Interviewer: The target is an OTU domain-containing protein from Macrosiphini, possibly just one domain of it: MPKKSKPLTTPKKLIDVLGDGNCWYRCISLWINGSEEHHELVRLKLYQFFMTDNRVRAYVGDIDSYLDINPLNVIGTWATDVEIFATALMLNTNIYIYSDYHKSWQLFGKNGNYKDGVRVNENCLYMCHINRNHYSVVADVNDK

The starting binder is a nanobody: EVQLVESGGGLVQAGGSLRLSCVASGIGANLDFMAWYRQPPGNERDWVATIINDTTFYADSVKGRFTVSRDNAKNTLYLQMNSLEPEDTATYYCWDEEREIWGQGTLVTVSS

Predicted structure:
Amino acid sequence: MPKKSKPLTTPKKLIDVLGDGNCWYRCISLWINGSEEHHELVRLKLYQFFMTDNRVRAYVGDIDSYLDINPLNVIGTWATDVEIFATALMLNTNIYIYSDYHKSWQLFGKNGNYKDGVRVNENCLYMCHINRNHYSVVADVNDK
Amino acid sequence: EVQLVESGGGLVQAGGSLRLSCVASGIGANLDFMAWYRQPPGNERDWVATIINDTTFYADSVKGRFTVSRDNAKNTLYLQMNSLEPEDTATYYCWDEEREIWGQGTLVTVSS
Repeated sequence: MPKKSKPLTTPKKLIDVLGDGNCWYRCISLWINGSEEHHELVRLKLYQFFMTDNRVRAYVGDIDSYLDINPLNVIGTWATDVEIFATALMLNTNIYIYSDYHKSWQLFGKNGNYKDGVRVNENCLYMCHINRNHYSVVADVNDK
Repeated sequence: EVQLVESGGGLVQAGGSLRLSCVASGIGANLDFMAWYRQPPGNERDWVATIINDTTFYADSVKGRFTVSRDNAKNTLYLQMNSLEPEDTATYYCWDEEREIWGQGTLVTVSS
């Protein structure tokens, strides 16, 4: 985890995971239990949360139509911004994602808020979004 | 700096219960992202359970039998272990994810 006393600069150290359509859930598994191997548990927990949380329903609207296109309970289905939003709510923590496309940190907030271009470091989850198709864990950031 | 001290381990018969404690002390201590791991004799450290804020995750081998909780006023993380089996015999460690520190461990021995 990047140290709280450092500004949120560019990623320095990444911990990569298997790029098999489960990479978001593998990154979350790595954060919660030190191994990407429990990614199915994370997916199942998020699916259960998705089906029961009123904030997710308010964000998505028609859950059944969403799941027809994005069956998040099916192994290998890529996470979208919707799953990232729901993950932040489920864990009740901010999630910061560095986009190598935007060259900026994006906040998916624990209260359902989103912001691009953030620079605040805090005690939460940090990811890197690589080539717009893969997620890795950010273990440390560069010095100013 | 923060230190973690586990306690509550001991010898118990199969089917019994124990509650482990992990006390966090030092400036900046908090229990927002905490985990329990265990190391069976002669084996590697295995993940047991994690608590992130109000959300808990459990390894399949302990699900339904173990419960993580915390008391922020006492800076203490708990692991309630019920229906203990001999396979639960291990040294149990608490882990602080933010600070990347381990406690010293507490030994749990479950006899048949």

Where do they meet?

Designer: The site includes the target's helical residues Trp31, Ile32, Asn33, Leu41, Lys45, Met90 and Leu91, loop residues such as Met1, Asn92 and Asn123, and Leu125 on a strand. The binder uses all three CDR loops, plus framework residues Tyr37 and Trp47, numbered sequentially along the chain. Every structure here is computed, and every verdict comes from a predicted interface rather than a measured affinity.

Interviewer: The first step is R99N. The binder's Arg99, in CDR3, has no steady contact with the target. What happens to complex formation?

Designer: It is predicted to be essentially unaffected. Asn99 finds no lasting partner either, which probably explains why. The starting design stays.

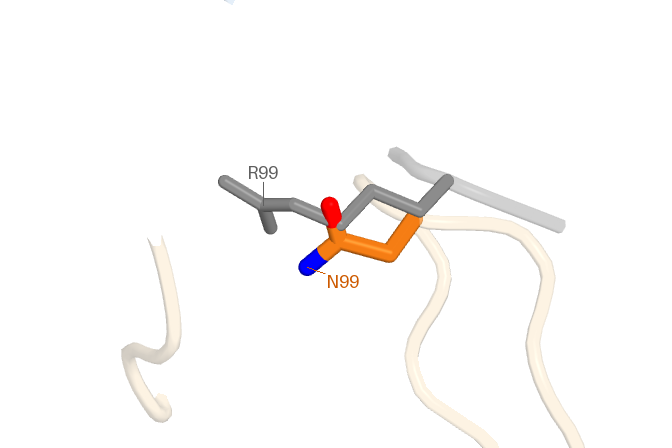
R99N, with no target residue near enough to draw; close-ups show the old side chain in gray, the new in orange and target residues in blue. These views use one predicted model apiece and draw its polar contacts as dashes; a bond that most other predictions lack is treated as absent in the text.

Interviewer: In CDR2, Thr55 hydrogen-bonds to the backbone of the target's Met90. What does T55E do to the interaction?

Designer: It loosens the predicted interaction, and the binder has no reliable placement. The target's Lys45 is nearby, but a carboxylate may be a poor neighbour for the backbone carbonyls and nonpolar side chains around Met90. Thr55 stays.

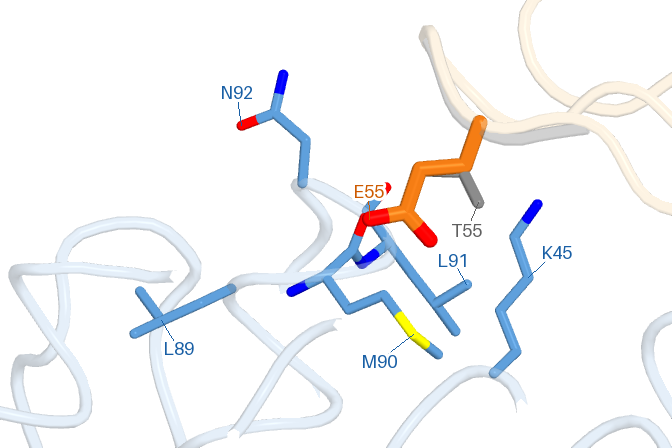
T55E laid onto the earlier pose, with target Lys45, Met90, Leu91 and Asn92.

Interviewer: Thr50, also in CDR2, rests against the target's Ile32 and hydrogen-bonds to its backbone. Real talk, is T50L bad news for binding?

Designer: Yes, predicted binding suffers badly, and the docking becomes uncertain. Leucine has no hydroxyl to make that bond, and its extra bulk may not fit. Threonine remains.

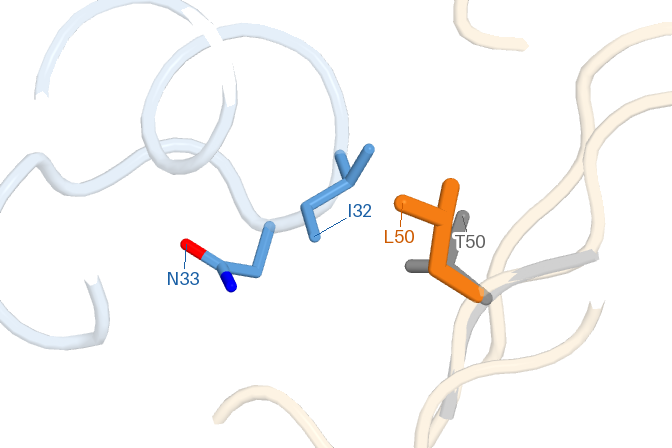
T50L laid onto the earlier pose, with target Ile32 and Asn33.

Interviewer: Phe33 in CDR1 lies against the target's Met1 and Leu125. How does complex formation respond to F33S?

Designer: It is predicted to be strongly disfavoured, with no dependable pose. Small, polar serine presumably cannot replace the broad nonpolar face of the ring, so Phe33 is kept.

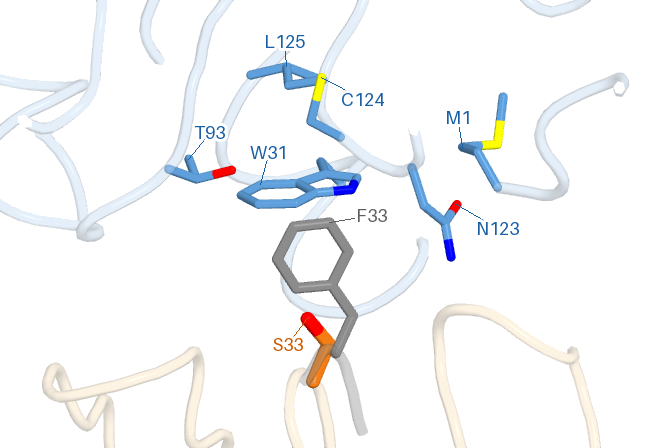
F33S, with target Met1, Trp31, Thr93, Asn123 and Leu125.

Interviewer: Now F57D with E97K. Phe57 in CDR2 touches the target's Ile32, Leu41, Lys45 and Leu91, while Glu97 in CDR3 touches its Trp31. What does the pair do to the interaction?

Designer: It loosens it greatly in the prediction, leaving no trustworthy arrangement, and is dropped. Aspartate puts a charge on a largely hydrophobic patch, and lysine reverses the charge beside Trp31. Either could be costly, and this step cannot separate them.

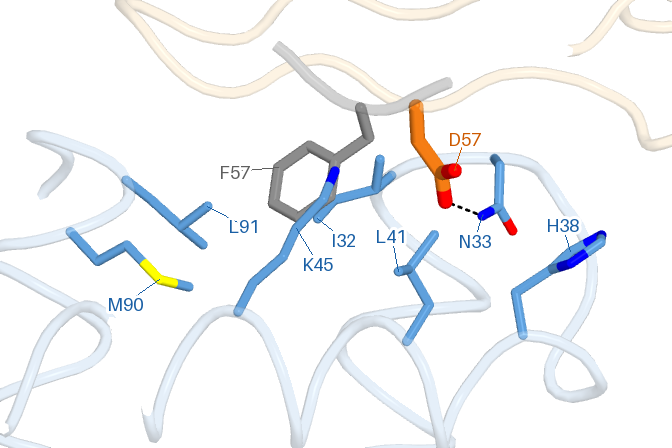
F57D, with target Ile32, Leu41, Lys45 and Leu91.

Interviewer: Ile52 in CDR2 sits against the target's Ile32 and Leu91. Is I52L bad news?

Designer: Yes, binding is expected to suffer, and the pose is unresolved. The two side chains are equally large but branch at different carbons, so shape probably matters here as well as hydrophobicity. Ile52 stays.

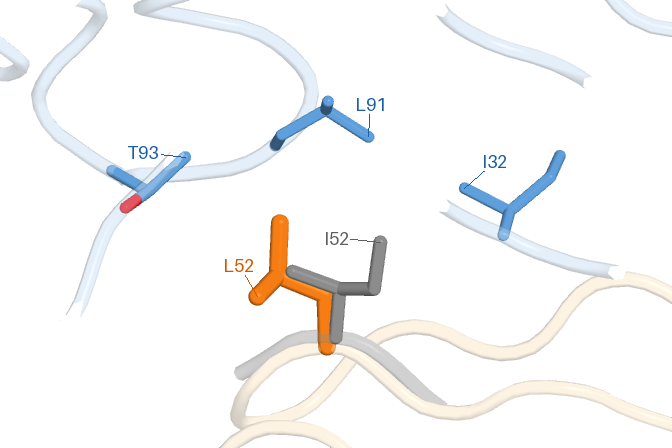
I52L laid onto the earlier pose, with target Ile32, Leu91 and Thr93.

Interviewer: Take N30V with F33S, both in CDR1. Asn30 has no regular partner, and Phe33 touches the target's Met1 and Leu125. What is the outlook for complex formation?

Designer: It is predicted to be heavily disfavoured, again without a settled pose. F33S alone does similar damage, so losing the ring is probably explanation enough. Val30 offers no evident rescue, and neither substitution is kept.

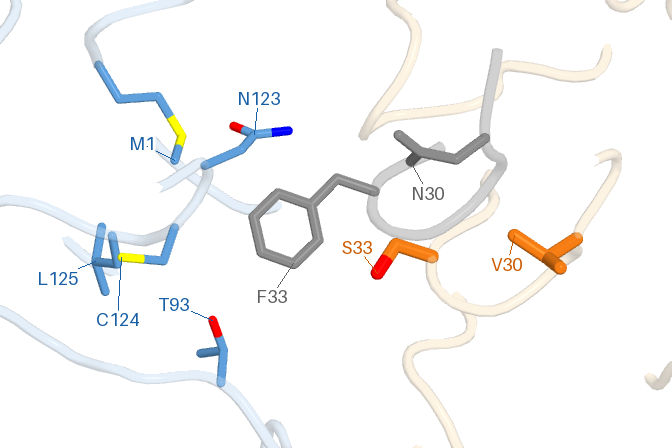
F33S and N30V, with target Met1, Thr93, Asn123 and Leu125.

Interviewer: Back to Ile52, against the target's Ile32 and Leu91. What does I52P do to the interaction?

Designer: It loosens the modelled interaction sharply, and no convincing pose emerges. Proline has less reach, lacks a backbone NH and restricts the chain, so it may disturb both the packing and the shape of CDR2. We still have the starting design.

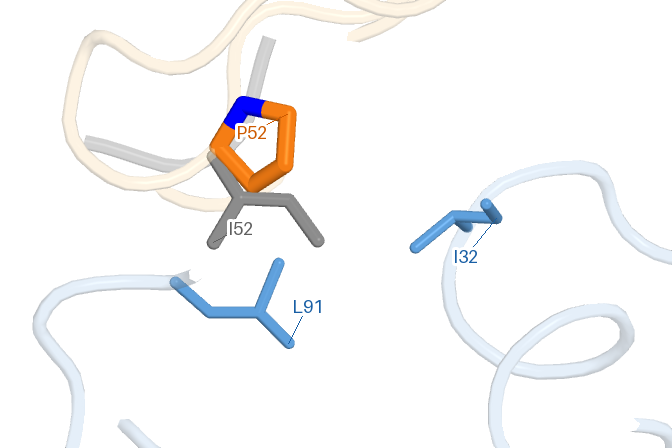
I52P laid onto the earlier pose, with target Ile32 and Leu91.

Interviewer: Next come E97I and E98L in CDR3. Glu97 touches the target's Trp31, and Glu98 touches and hydrogen-bonds to its Asn123. Is that bad news for binding?

Designer: No, good news: predicted binding rises a great deal, making this the best design so far. Ile97 meets the target's Ile32, and Leu98 lies against Trp31 and Asn123. Elsewhere, the binder's Tyr37 gains a hydrogen bond to the backbone of Gly34, its Thr50 gains one to Asn33, and its Phe57 reaches Val42. Nonpolar side chains likely suit this surface better than carboxylates, which are costly to strip of water. The credit belongs to the pair.

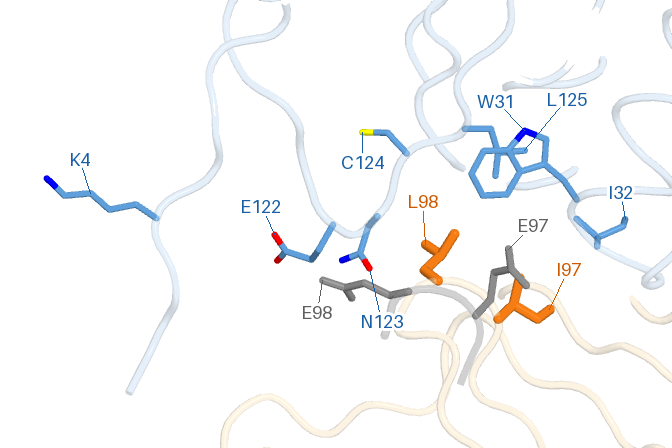
E97I and E98L, with target Trp31, Ile32, Asn123 and Leu125.

Interviewer: On that design, Asn53 in CDR2 hydrogen-bonds to the backbone of the target's Leu91 and Asn92, and rests on Asn92. How does N53G affect complex formation?

Designer: It is predicted to be strongly disfavoured. Gly53 only grazes Asn92. Removing the amide probably costs an anchor on the target's backbone, and glycine may also make the loop floppier. Asn53 is retained.

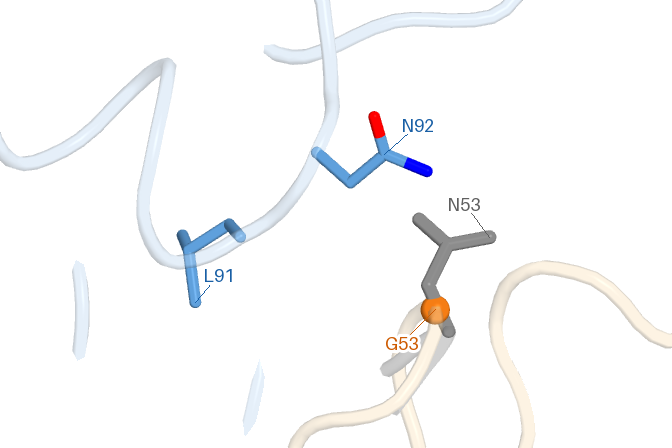
N53G, with target Leu91 and Asn92.

Interviewer: Consider T56L with F57L, in CDR2. Thr56 hydrogen-bonds through its backbone to the target's Lys45, and Phe57 touches Ile32, Val42, Lys45 and Leu91. What do they do to the interaction?

Designer: Nothing notable; the predicted interaction holds. Leu56 keeps the bond, which needs no particular side chain, and Leu57 touches Leu41 and Lys45. The binder's Thr50 loses its packing on Ile32, and its Asn53 loses the bond to Asn92. Leucine may preserve enough nonpolar cover to compensate, but the best design so far is unchanged.

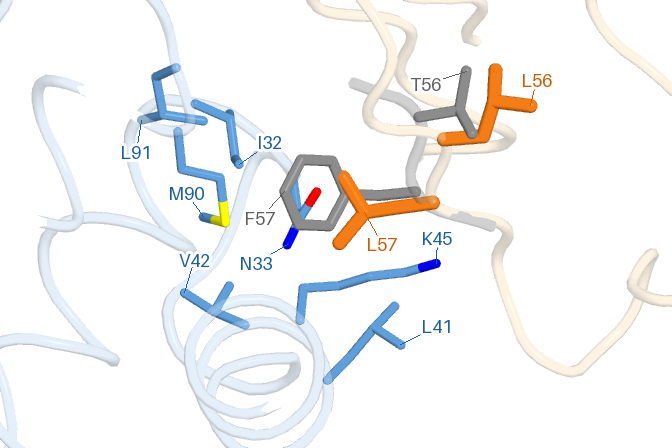
T56L and F57L, with target Ile32, Leu41, Val42, Lys45 and Leu91.

Interviewer: R99N returns, now beside Ile97 and Leu98. Arg99 still has no steady contact. Honestly, is it bad news?

Designer: No, predicted binding rises, and this becomes the best design so far. Asn99 has no steady contact either, but the binder's Phe33 picks up the target's Leu125, and its Glu100 bonds to the backbone of Met1. The effect may be indirect, through how CDR3 settles; the contacts at position 99 don't explain it. A substitution that is neutral in one background can matter in another.

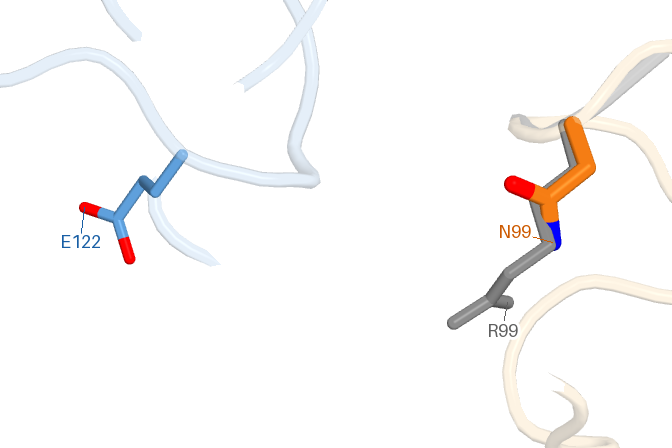
R99N, with target Glu122.

Interviewer: Thr55 now touches the target's Lys45 and Leu91 and bonds to the backbone of Met90. What does T55M mean for complex formation?

Designer: It is predicted to be favoured, so Met55 joins the best design so far. It gives up the hydrogen bond and lies against Lys45 and Met90. The binder's Phe33 shifts from Leu125 to Leu91, its Ile97 regains Ile32 and its Leu98 reaches Cys124, while its Asn53 lets go of Asn92. A flexible, uncharged chain plausibly suits Met90 and the hydrocarbon stem of Lys45. Glutamate is long too, but charged, which may explain its poorer showing on the starting design.

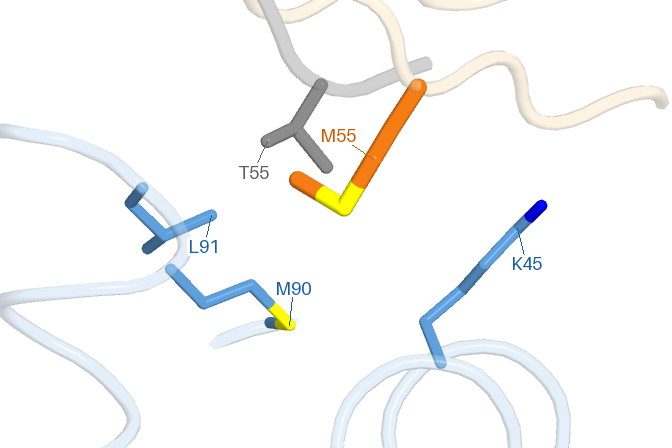
T55M, with target Lys45, Met90 and Leu91.

Interviewer: How about F57I with L98F? Phe57 covers the target's Ile32, Asn33, Leu41 and Lys45, and Leu98 touches Asn123 and Cys124. What happens to the interaction?

Designer: It is predicted to loosen severely, so both are discarded. Ile57 keeps only Leu41 and Lys45, while Phe98 extends to Met1 and Leu125 as well. The binder's Met55 gains Leu91, but its Phe33 loses Leu91, its Tyr37 loses packing on Gly34, and its Ile97 loses Ile32. The larger ring may push its neighbours away, or isoleucine may fit poorly at 57. Neither is tested alone.

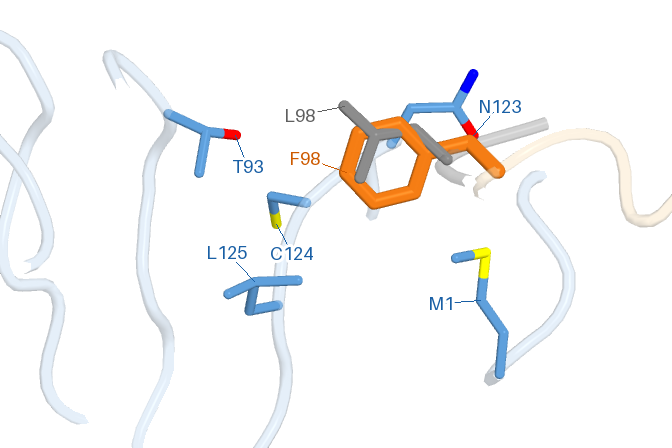
L98F, with target Met1, Asn123, Cys124 and Leu125.

Interviewer: Phe33 now rests on the target's Leu91 and Thr93. Is F33I bad news for binding?

Designer: Yes, predicted binding falls steeply. Ile33 hardly reaches either residue, and the binder's Thr50 and Phe57 both lose their contacts with the target's Asn33. Together with the serine result, this suggests that the position needs the ring's size and shape, beyond simple hydrophobicity. Phe33 stays.

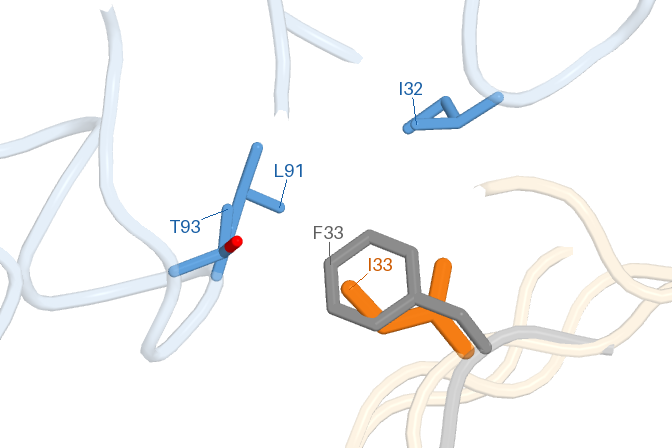
F33I, with target Ile32, Leu91 and Thr93.

Interviewer: Which design comes out on top?

Designer: The one carrying T55M, E97I, E98L and R99N. Its predicted binding is far better than at the start, and its interface is confidently modelled, with Asn99 now hydrogen-bonded to the target's Asn123.

Its sequence is: EVQLVESGGGLVQAGGSLRLSCVASGIGANLDFMAWYRQPPGNERDWVATIINDMTFYADSVKGRFTVSRDNAKNTLYLQMNSLEPEDTATYYCWDILNEIWGQGTLVTVSS

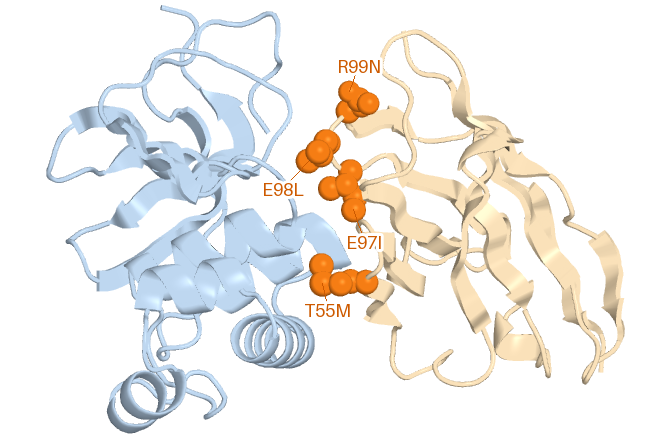
The final complex, with the target pale blue, the binder pale orange and side chains that differ from the start as orange spheres.

Interviewer: So what does this target want from a binder?

Designer: The predictions favour well-shaped nonpolar side chains around the target's Ile32 and Leu91, supported by hydrogen bonds to its backbone. On the binder, that means an aromatic ring at 33, isoleucine at 52, threonine at 50 for the backbone of Ile32, and asparagine at 53 for the backbone of Leu91. Methionine suits 55. Phenylalanine serves at 57, though leucine is tolerated alongside Leu56. In CDR3, they favour Ile97 and Leu98 together over the glutamates, with Asn99 beside them. Framework Tyr37 and Trp47 also touch the target, but go untested.

They argue against shrinking 33 or 53, replacing the hydroxyl-bearing 50 with leucine, reshaping 52 or putting glutamate at 55. Asp57 with Lys97, and Ile57 with Phe98, are combinations to avoid. Even a conservative hydrophobic swap can be costly in these models, so fit matters as much as chemistry.